A helical minibinder against a Fusobacterium FMN-binding domain-containing protein

The starting design is a 93-residue minibinder whose three helices lie against an FMN-binding domain-containing protein from Fusobacterium, covering the target's N-terminal helix and a neighboring patch of strands and loops. All structures and binding outcomes described here are computer predictions, based on how a model rates the interface, and none is measured.

Target sequence: MKKLKSLMAISFVVLSLGGFAADKMYEATAEAKGYNEEGVPIVLTVKAIKKDGKVVVTDIVAKHQETDKVGGTAIEQLIEEVKTKQNYNKLDSVAGATSTSAGFRRAIRNAVKDIEKQN

Starting design: SPALTWFFIVAQTKLKKILKETLETGDPLKGMKKLLKDLEKDIKEMKKLVKELEKEYKDDPKELKWIRKSGKEFLKGMKAKEKALKKIEKELN

Backbone model:
């Protein structure tokens, strides 16, 4: 049947040559002080794969008590930026949330360093 | 480049979702049109991302080399899929 043959051919093309079949998933958790150095730290759990010797961050889960409108919004923005740009080593501070951004930056860099050391 | 790798992973995931929908409906011609439209868009966006990364890393020769190599390899794969899908579409018509 021509319709079934076509669906099989389409499936073969779409599914072929991804090169990213089930890659090993790495995970690390790291923390750093947020805007209140005596308060609850920013804790990041980072999931990643490795490709060509480099860490590719696929997910970041944050636990923190930074403020919802300033610090929390900054953390959400930084998570999306790291995922899309993978700039965990060149991450700039979010305007108005410098202390929260610094904490996030330290935590993400430490988590990525941990993943780099895992086999 | 990790950013190019992530974009490629997301793009391939979108193609797989469209394939799933195509298999569920059993309409290869309509599914083909959606696959090609999404793939052409992603090829254009990959090219744009490569240019943006080249600009960002213009003073880092090692990273520039990696960006260009990764971009070339990913685009080659995406264009090969596009070519293969277009051949199937031609045979459907």
């Amino acid at each position: 049947m021509k319709k079934l043959k076509s669906l099989m051919a389409i499936s073969f093309v779409v599914l072929s040559l991804g090169g990213f079949a089930a890659d090993k998933m790495y995970e690390a958790t790291a923390e750093a002080k947020g805007y209140n150095e005596e308060g609850v730290p920013i804790v990041l759990t980072v999931k990643a794969i490795k490709k060509d010797g480099k860490v590719v961050v696929t997910d970041i889960v944050a636990k923190h008590q930074e403020t919802d409108k300033v610090g929390g919004t900054a953390i959400e923005q930084l998570i999306e930026e790291v995922k899309t740009k993978q700039n965990y080593n060149k991450l700039d501070s979010v305007a108005g949330a410098t202390s929260t951004s610094a904490g996030f930056r330290r935590a993400i860099r430490n988590a990525v360093k941990d993943i780099e050391k895992q086999n | 480049s990790p950013a190019l790798t992530w974009f490629f992973i997301v793009a391939q995931t979108k193609l797989k979702k469209i394939l799933k929908e195509t298999l569920e409906t059993g309409d290869p011609l309509k599914g083909m049109k959606k696959l090609l439209k999404d793939l052409e868009k992603d090829i254009k966006e990959m090219k744009k991302l490569v240019k943006e990364l080249e600009k960002e890393y213009k003073d880092d020769p090692k990273e520039l080399k990696w960006i260009r190599k990764s971009g070339k390899e990913f685009l080659k794969g995406m264009k090969a899929k596009e070519k293969a899908l277009k051949k199937i579409e031609k045979e459907l018509n």

At one end of the interface, binder residues including L19, P28, L35, L85 and I88 surround the target's N-terminal helix, which presents the nonpolar L7, I10, V13, V14 and L15. Binder K81 hydrogen-bonds to the backbone where that helix ends. At the other end, the binder's first turns, from P2 to I9, rest on target F20, on strand residues between K51 and T58, and on the stretch from K83 to Q86. Each variant is compared with the working design, the best one up to that point.

The first variant, L35M, is disfavored by the calculation. In the binder's second helix, L35 rests against target V14, and with methionine there the model finds no reliable placement for the binder. Both side chains are nonpolar, which suggests that the compact, branched shape of leucine matters as well.

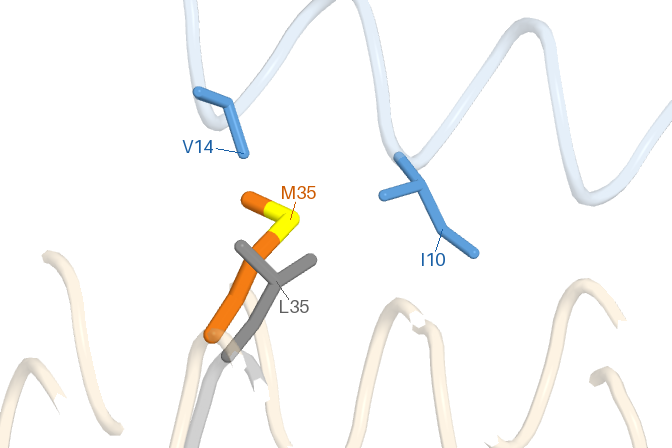
L35M overlaid on the starting pose near target I10 and V14, with the old side chain in gray, the new one in orange and target residues in blue. The close-ups each come from a single predicted structure, whose polar contacts are dashed; the discussion ignores those that don't recur across predictions.

The calculation also disfavors L19A. From the first helix, binder L19 reaches target I10, S11, V14 and L15, spanning adjacent helical turns. The variant yields no trustworthy complex, plausibly because a methyl group covers little of that surface.

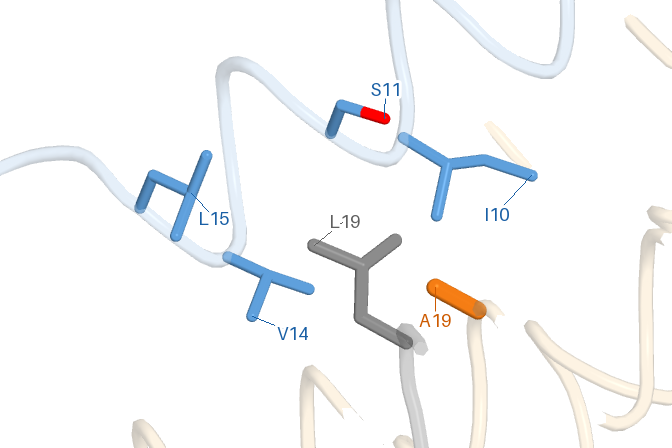
L19A overlaid on the starting pose, beside target I10, S11, V14 and L15.

L19Y, a larger residue at the same position, is disfavored too. The binding mode becomes uncertain, so the tyrosine's contacts cannot be described. Since shrinking and enlarging the side chain both do harm, the space between target I10 and L15 seems suited to something of leucine's size.

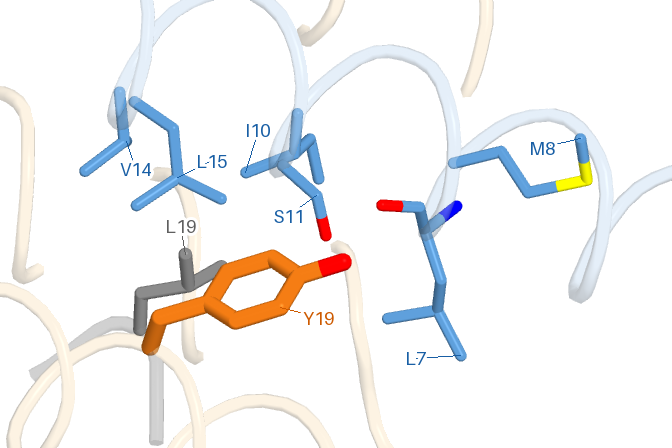
L19Y overlaid on the starting pose, with target residues including L7, I10, V14 and L15.

With L35K, the result is again a disfavored variant. A charged side chain replaces the leucine that meets target V14, and no dependable arrangement emerges. Burying an amino group beside valine would be costly, although the methionine result suggests that losing leucine's shape may be harmful in itself.

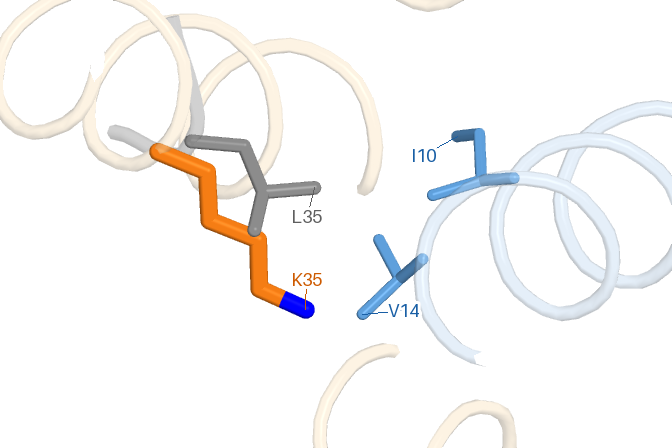
L35K superimposed on the starting pose near target I10 and V14.

A3I is disfavored relative to the working design. Near the start of the first helix, binder A3 sits against target K85 and Q86, whereas the isoleucine variant cannot be placed with confidence. A bulky, β-branched residue may simply not fit where the two chains approach closely.

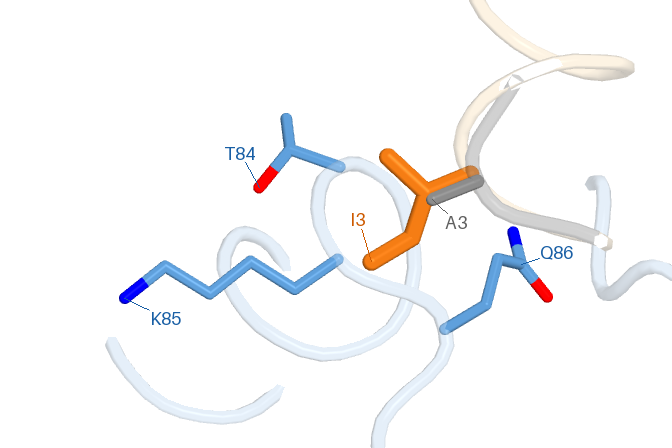
A3I overlaid on the starting pose beside target T84, K85 and Q86.

The calculation disfavors K81F, in the third helix. Binder K81 lies along target V13 and V14 and hydrogen-bonds to the backbone of V14 and S16. Lysine suits the end of a helix, where carbonyl groups lack their usual partners. Phenylalanine offers them no donor, which may be why the model settles on no clear complex.

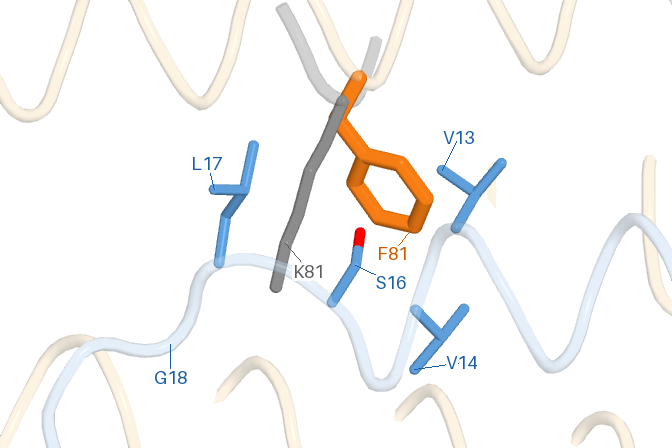
K81F superimposed on the starting pose, with target V13, V14, S16, L17 and G18.

The double mutation L19Y + P28K is likewise disfavored. Binder P28, early in the second helix, touches target K3, S6 and L7, and a lysine there could bring positive charge near target K3. No reliable structure is available to support that idea, and because L19Y is harmful alone, the effect of P28K remains unknown.

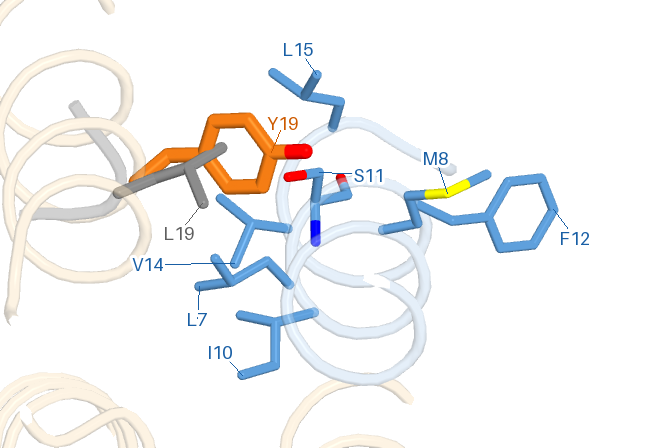
L19Y from the double mutation, overlaid on the starting pose near target I10, S11, V14 and L15.

W6Y is strongly favored by the calculation and becomes part of the working design. In the first helix, the tryptophan contacts target T58 and K83 and hydrogen-bonds to the K83 backbone. Tyrosine gives up that bond but keeps both neighbors and adds target T84. Elsewhere, binder F8 gains target G19, binder I9 reaches target I49, and binder K81 forms a hydrogen bond to the backbone of target L17. The spread of these gains suggests that the smaller ring lets the whole binder seat more closely.

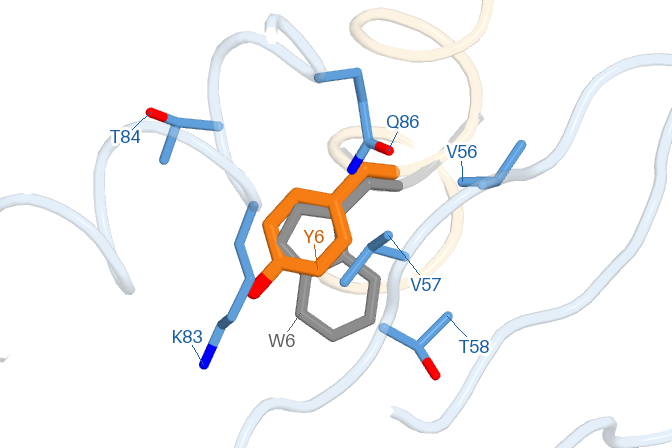
W6Y among target residues including T58, K83 and T84.

Against this new working design, P2H + I9E is strongly disfavored. Binder P2 rests on target K54 and Q86, and binder I9 on target F20 and I49, but the variant has no credible docked position. A carboxylate between those nonpolar residues is a likely liability, though its effect cannot be separated from that of the histidine.

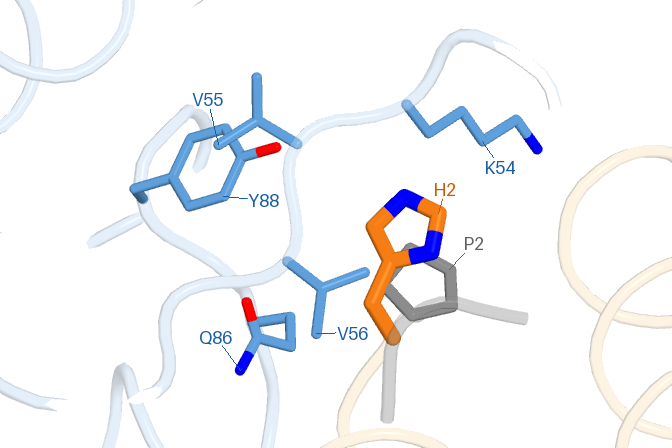
P2H with target K54, V55, V56, Q86 and Y88.

The calculation favors G77A, and the mutation is carried forward. Glycine in the binder's third helix only grazes target G18, while the added methyl group sits against it. A target glycine leaves its backbone open to a small side chain, and alanine is also the better helix former, so both effects may contribute. The gain comes even though binder E73 now lies near the like-charged target D52.

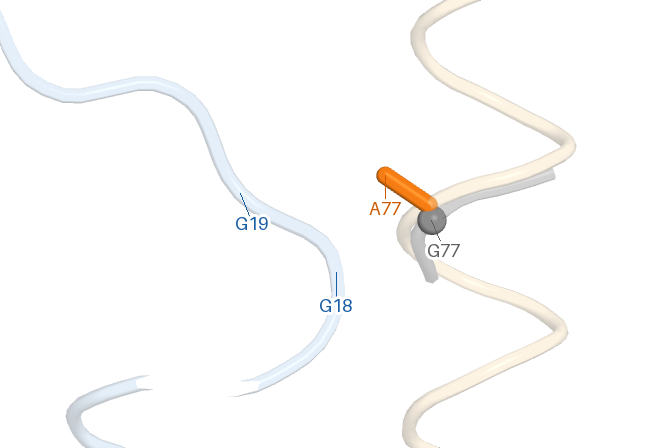
G77A opposite target G18 and G19.

I88L is neither favored nor disfavored, and the working design keeps its isoleucine. Either residue at this third-helix position contacts target A9 and I10. Binder L92 loses touch with target S6 at no evident cost, which suggests some tolerance at this edge of the interface.

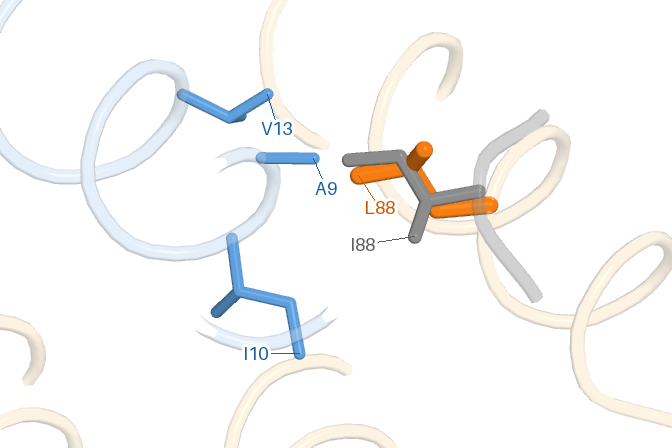
I88L beside target A9, I10 and V13.

L19A, now made in the design carrying Y6 and A77, is strongly disfavored. This time the contacts can be read: alanine retains target V14 but no longer reaches I10, S11 or L15. Binder E73 also ceases to sit near target D52, yet any relief from that repulsion appears small beside the lost packing.

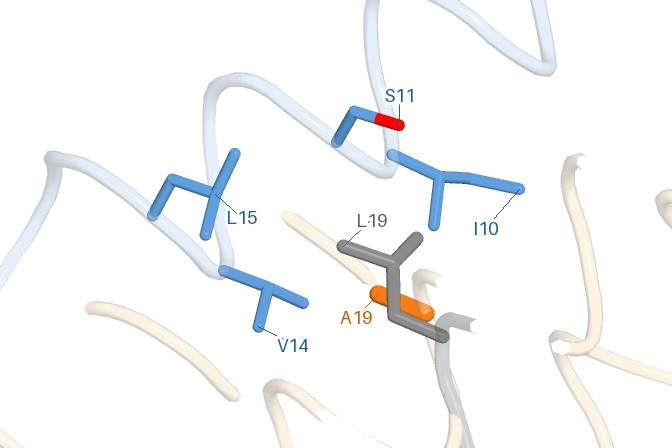
L19A facing target I10, S11, V14 and L15.

The pair I9S + Q12L, both in the first helix, is heavily disfavored by the calculation. Serine makes no lasting contact where isoleucine meets target F20 and I49. Leucine reaches target L17, whereas the glutamine only brushes target V14. Binder K81 gains a hydrogen bond to target S16 and binder L85 a contact with target I10, but binder T5 leaves target F20, and the salt bridges from binder E63 and E73 to target K54 and K51, respectively, disappear. A loosened hold around F20 is a reasonable explanation, although neither mutation is tested alone.

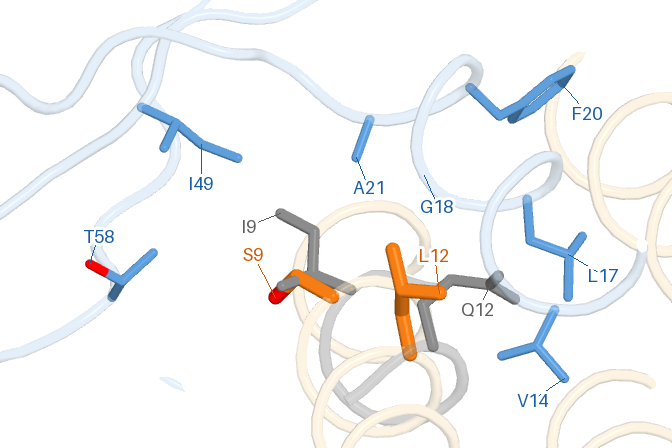
I9S and Q12L with target residues including V14, L17, F20 and I49.

M32V + S70D is favored, and both mutations enter the working design. In the second helix, valine largely withdraws from the contact that methionine makes with target I10. In the third, serine has no steady partner, while aspartate forms a salt bridge with target K51. The electrostatic changes are mixed: binder D70 is also near target D52, and binder K69 approaches target K51, while binder E73 is no longer close to D52. The new salt bridge could account for the improvement, but so could some effect of the valine.

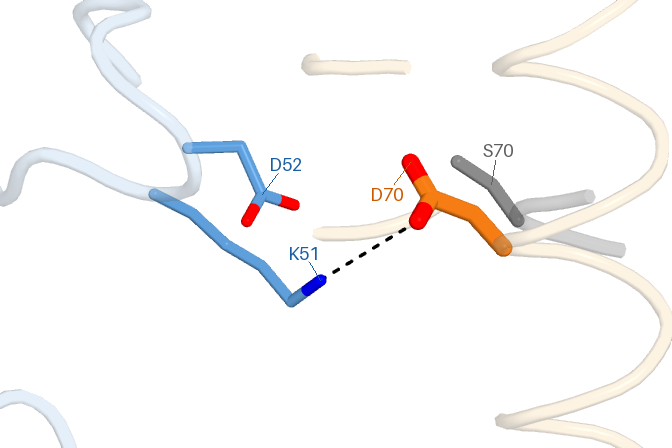
S70D next to target K51 and D52.

The calculation is essentially indifferent to D38V, which is not retained. Neither aspartate nor valine at this second-helix position keeps contact with the target, consistent with a substantial change in chemistry having so little effect.

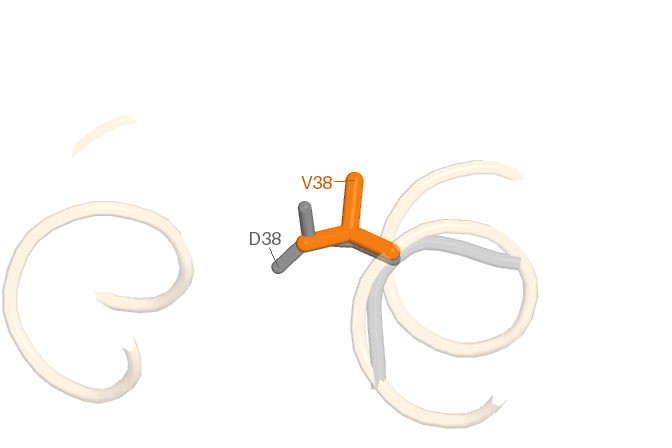
D38V, with no target residue near enough to be drawn.

T5L + K81L is strongly disfavored. Binder T5 touches target F20, K51 and V56, and leucine keeps only K51. At position 81, leucine lies against target V13, V14 and L17 but cannot make the lysine's hydrogen bond to the V14 backbone. Binder F8 and Q12 gain target L17, while binder W66 parts from target D52 and K54. The added nonpolar contacts apparently fail to make up for the losses. The result agrees with K81F in pointing to a role for the lysine's amino group, though T5L may share or carry the cost.

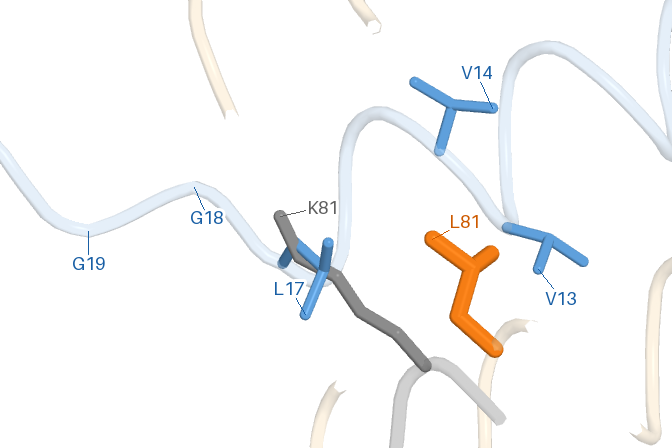
K81L with target V13, V14, L17, G18 and G19.

I88V comes out about level with the working design and is not adopted. The shorter side chain keeps target I10 and loses A9. Meanwhile, binder L85 picks up target I10, and binder E91 makes a backbone hydrogen bond to target K2. As with leucine, this part of the third helix seems able to absorb a modest change in aliphatic shape.

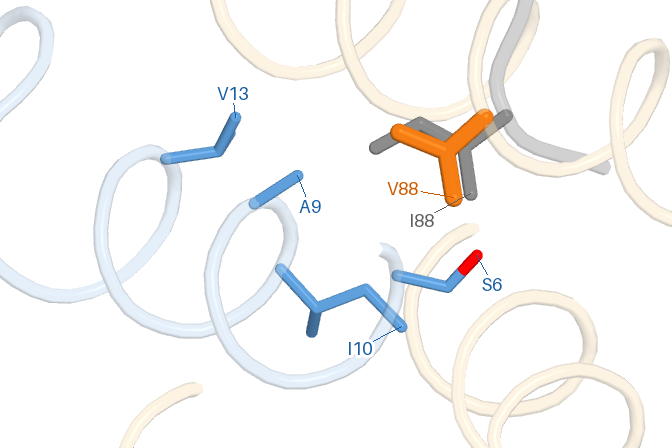
I88V near target S6, A9, I10 and V13.

The best design of the series therefore carries W6Y + M32V + S70D + G77A. The calculation strongly favors it over the starting design, and its interface is predicted with confidence.

Final design: SPALTYFFIVAQTKLKKILKETLETGDPLKGVKKLLKDLEKDIKEMKKLVKELEKEYKDDPKELKWIRKDGKEFLKAMKAKEKALKKIEKELN

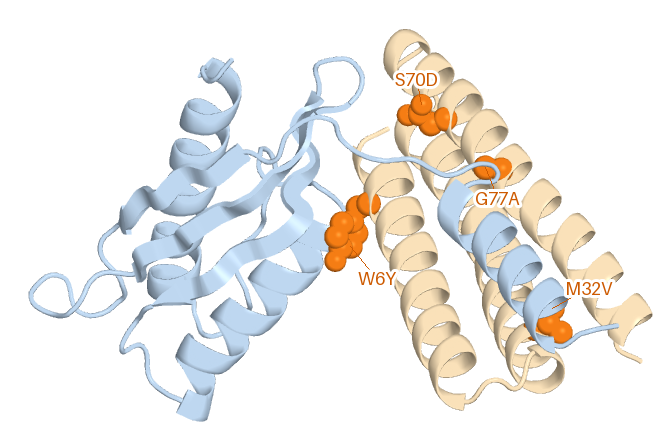
The whole final complex, with the target in pale blue, the binder in pale orange and the side chains that differ from the start as orange spheres.

The predictions favor a binder that encloses the target's N-terminal helix with well-fitted aliphatic side chains. Leucine is preferred at binder position 19, across target I10, S11, V14 and L15, and at position 35, against target V14. Position 88 is more forgiving and accepts isoleucine, leucine or valine. Where the target helix ends, the preference is for a lysine at binder position 81 to bond with the backbone, and an alanine at position 77 to meet target G18.

On the neighboring patch, the clearest predicted preference is for tyrosine over tryptophan at binder position 6, against target T58, K83 and T84, with a small residue at position 3. Paired mutations give less certain support for keeping binder T5 and I9 on target F20, and for an aspartate at position 70 facing target K51, together with valine at position 32. The calculations argue against shrinking or enlarging binder L19, putting methionine or lysine in place of L35, adding bulk at A3, replacing K81 with a nonpolar residue and, more tentatively, making I9 polar.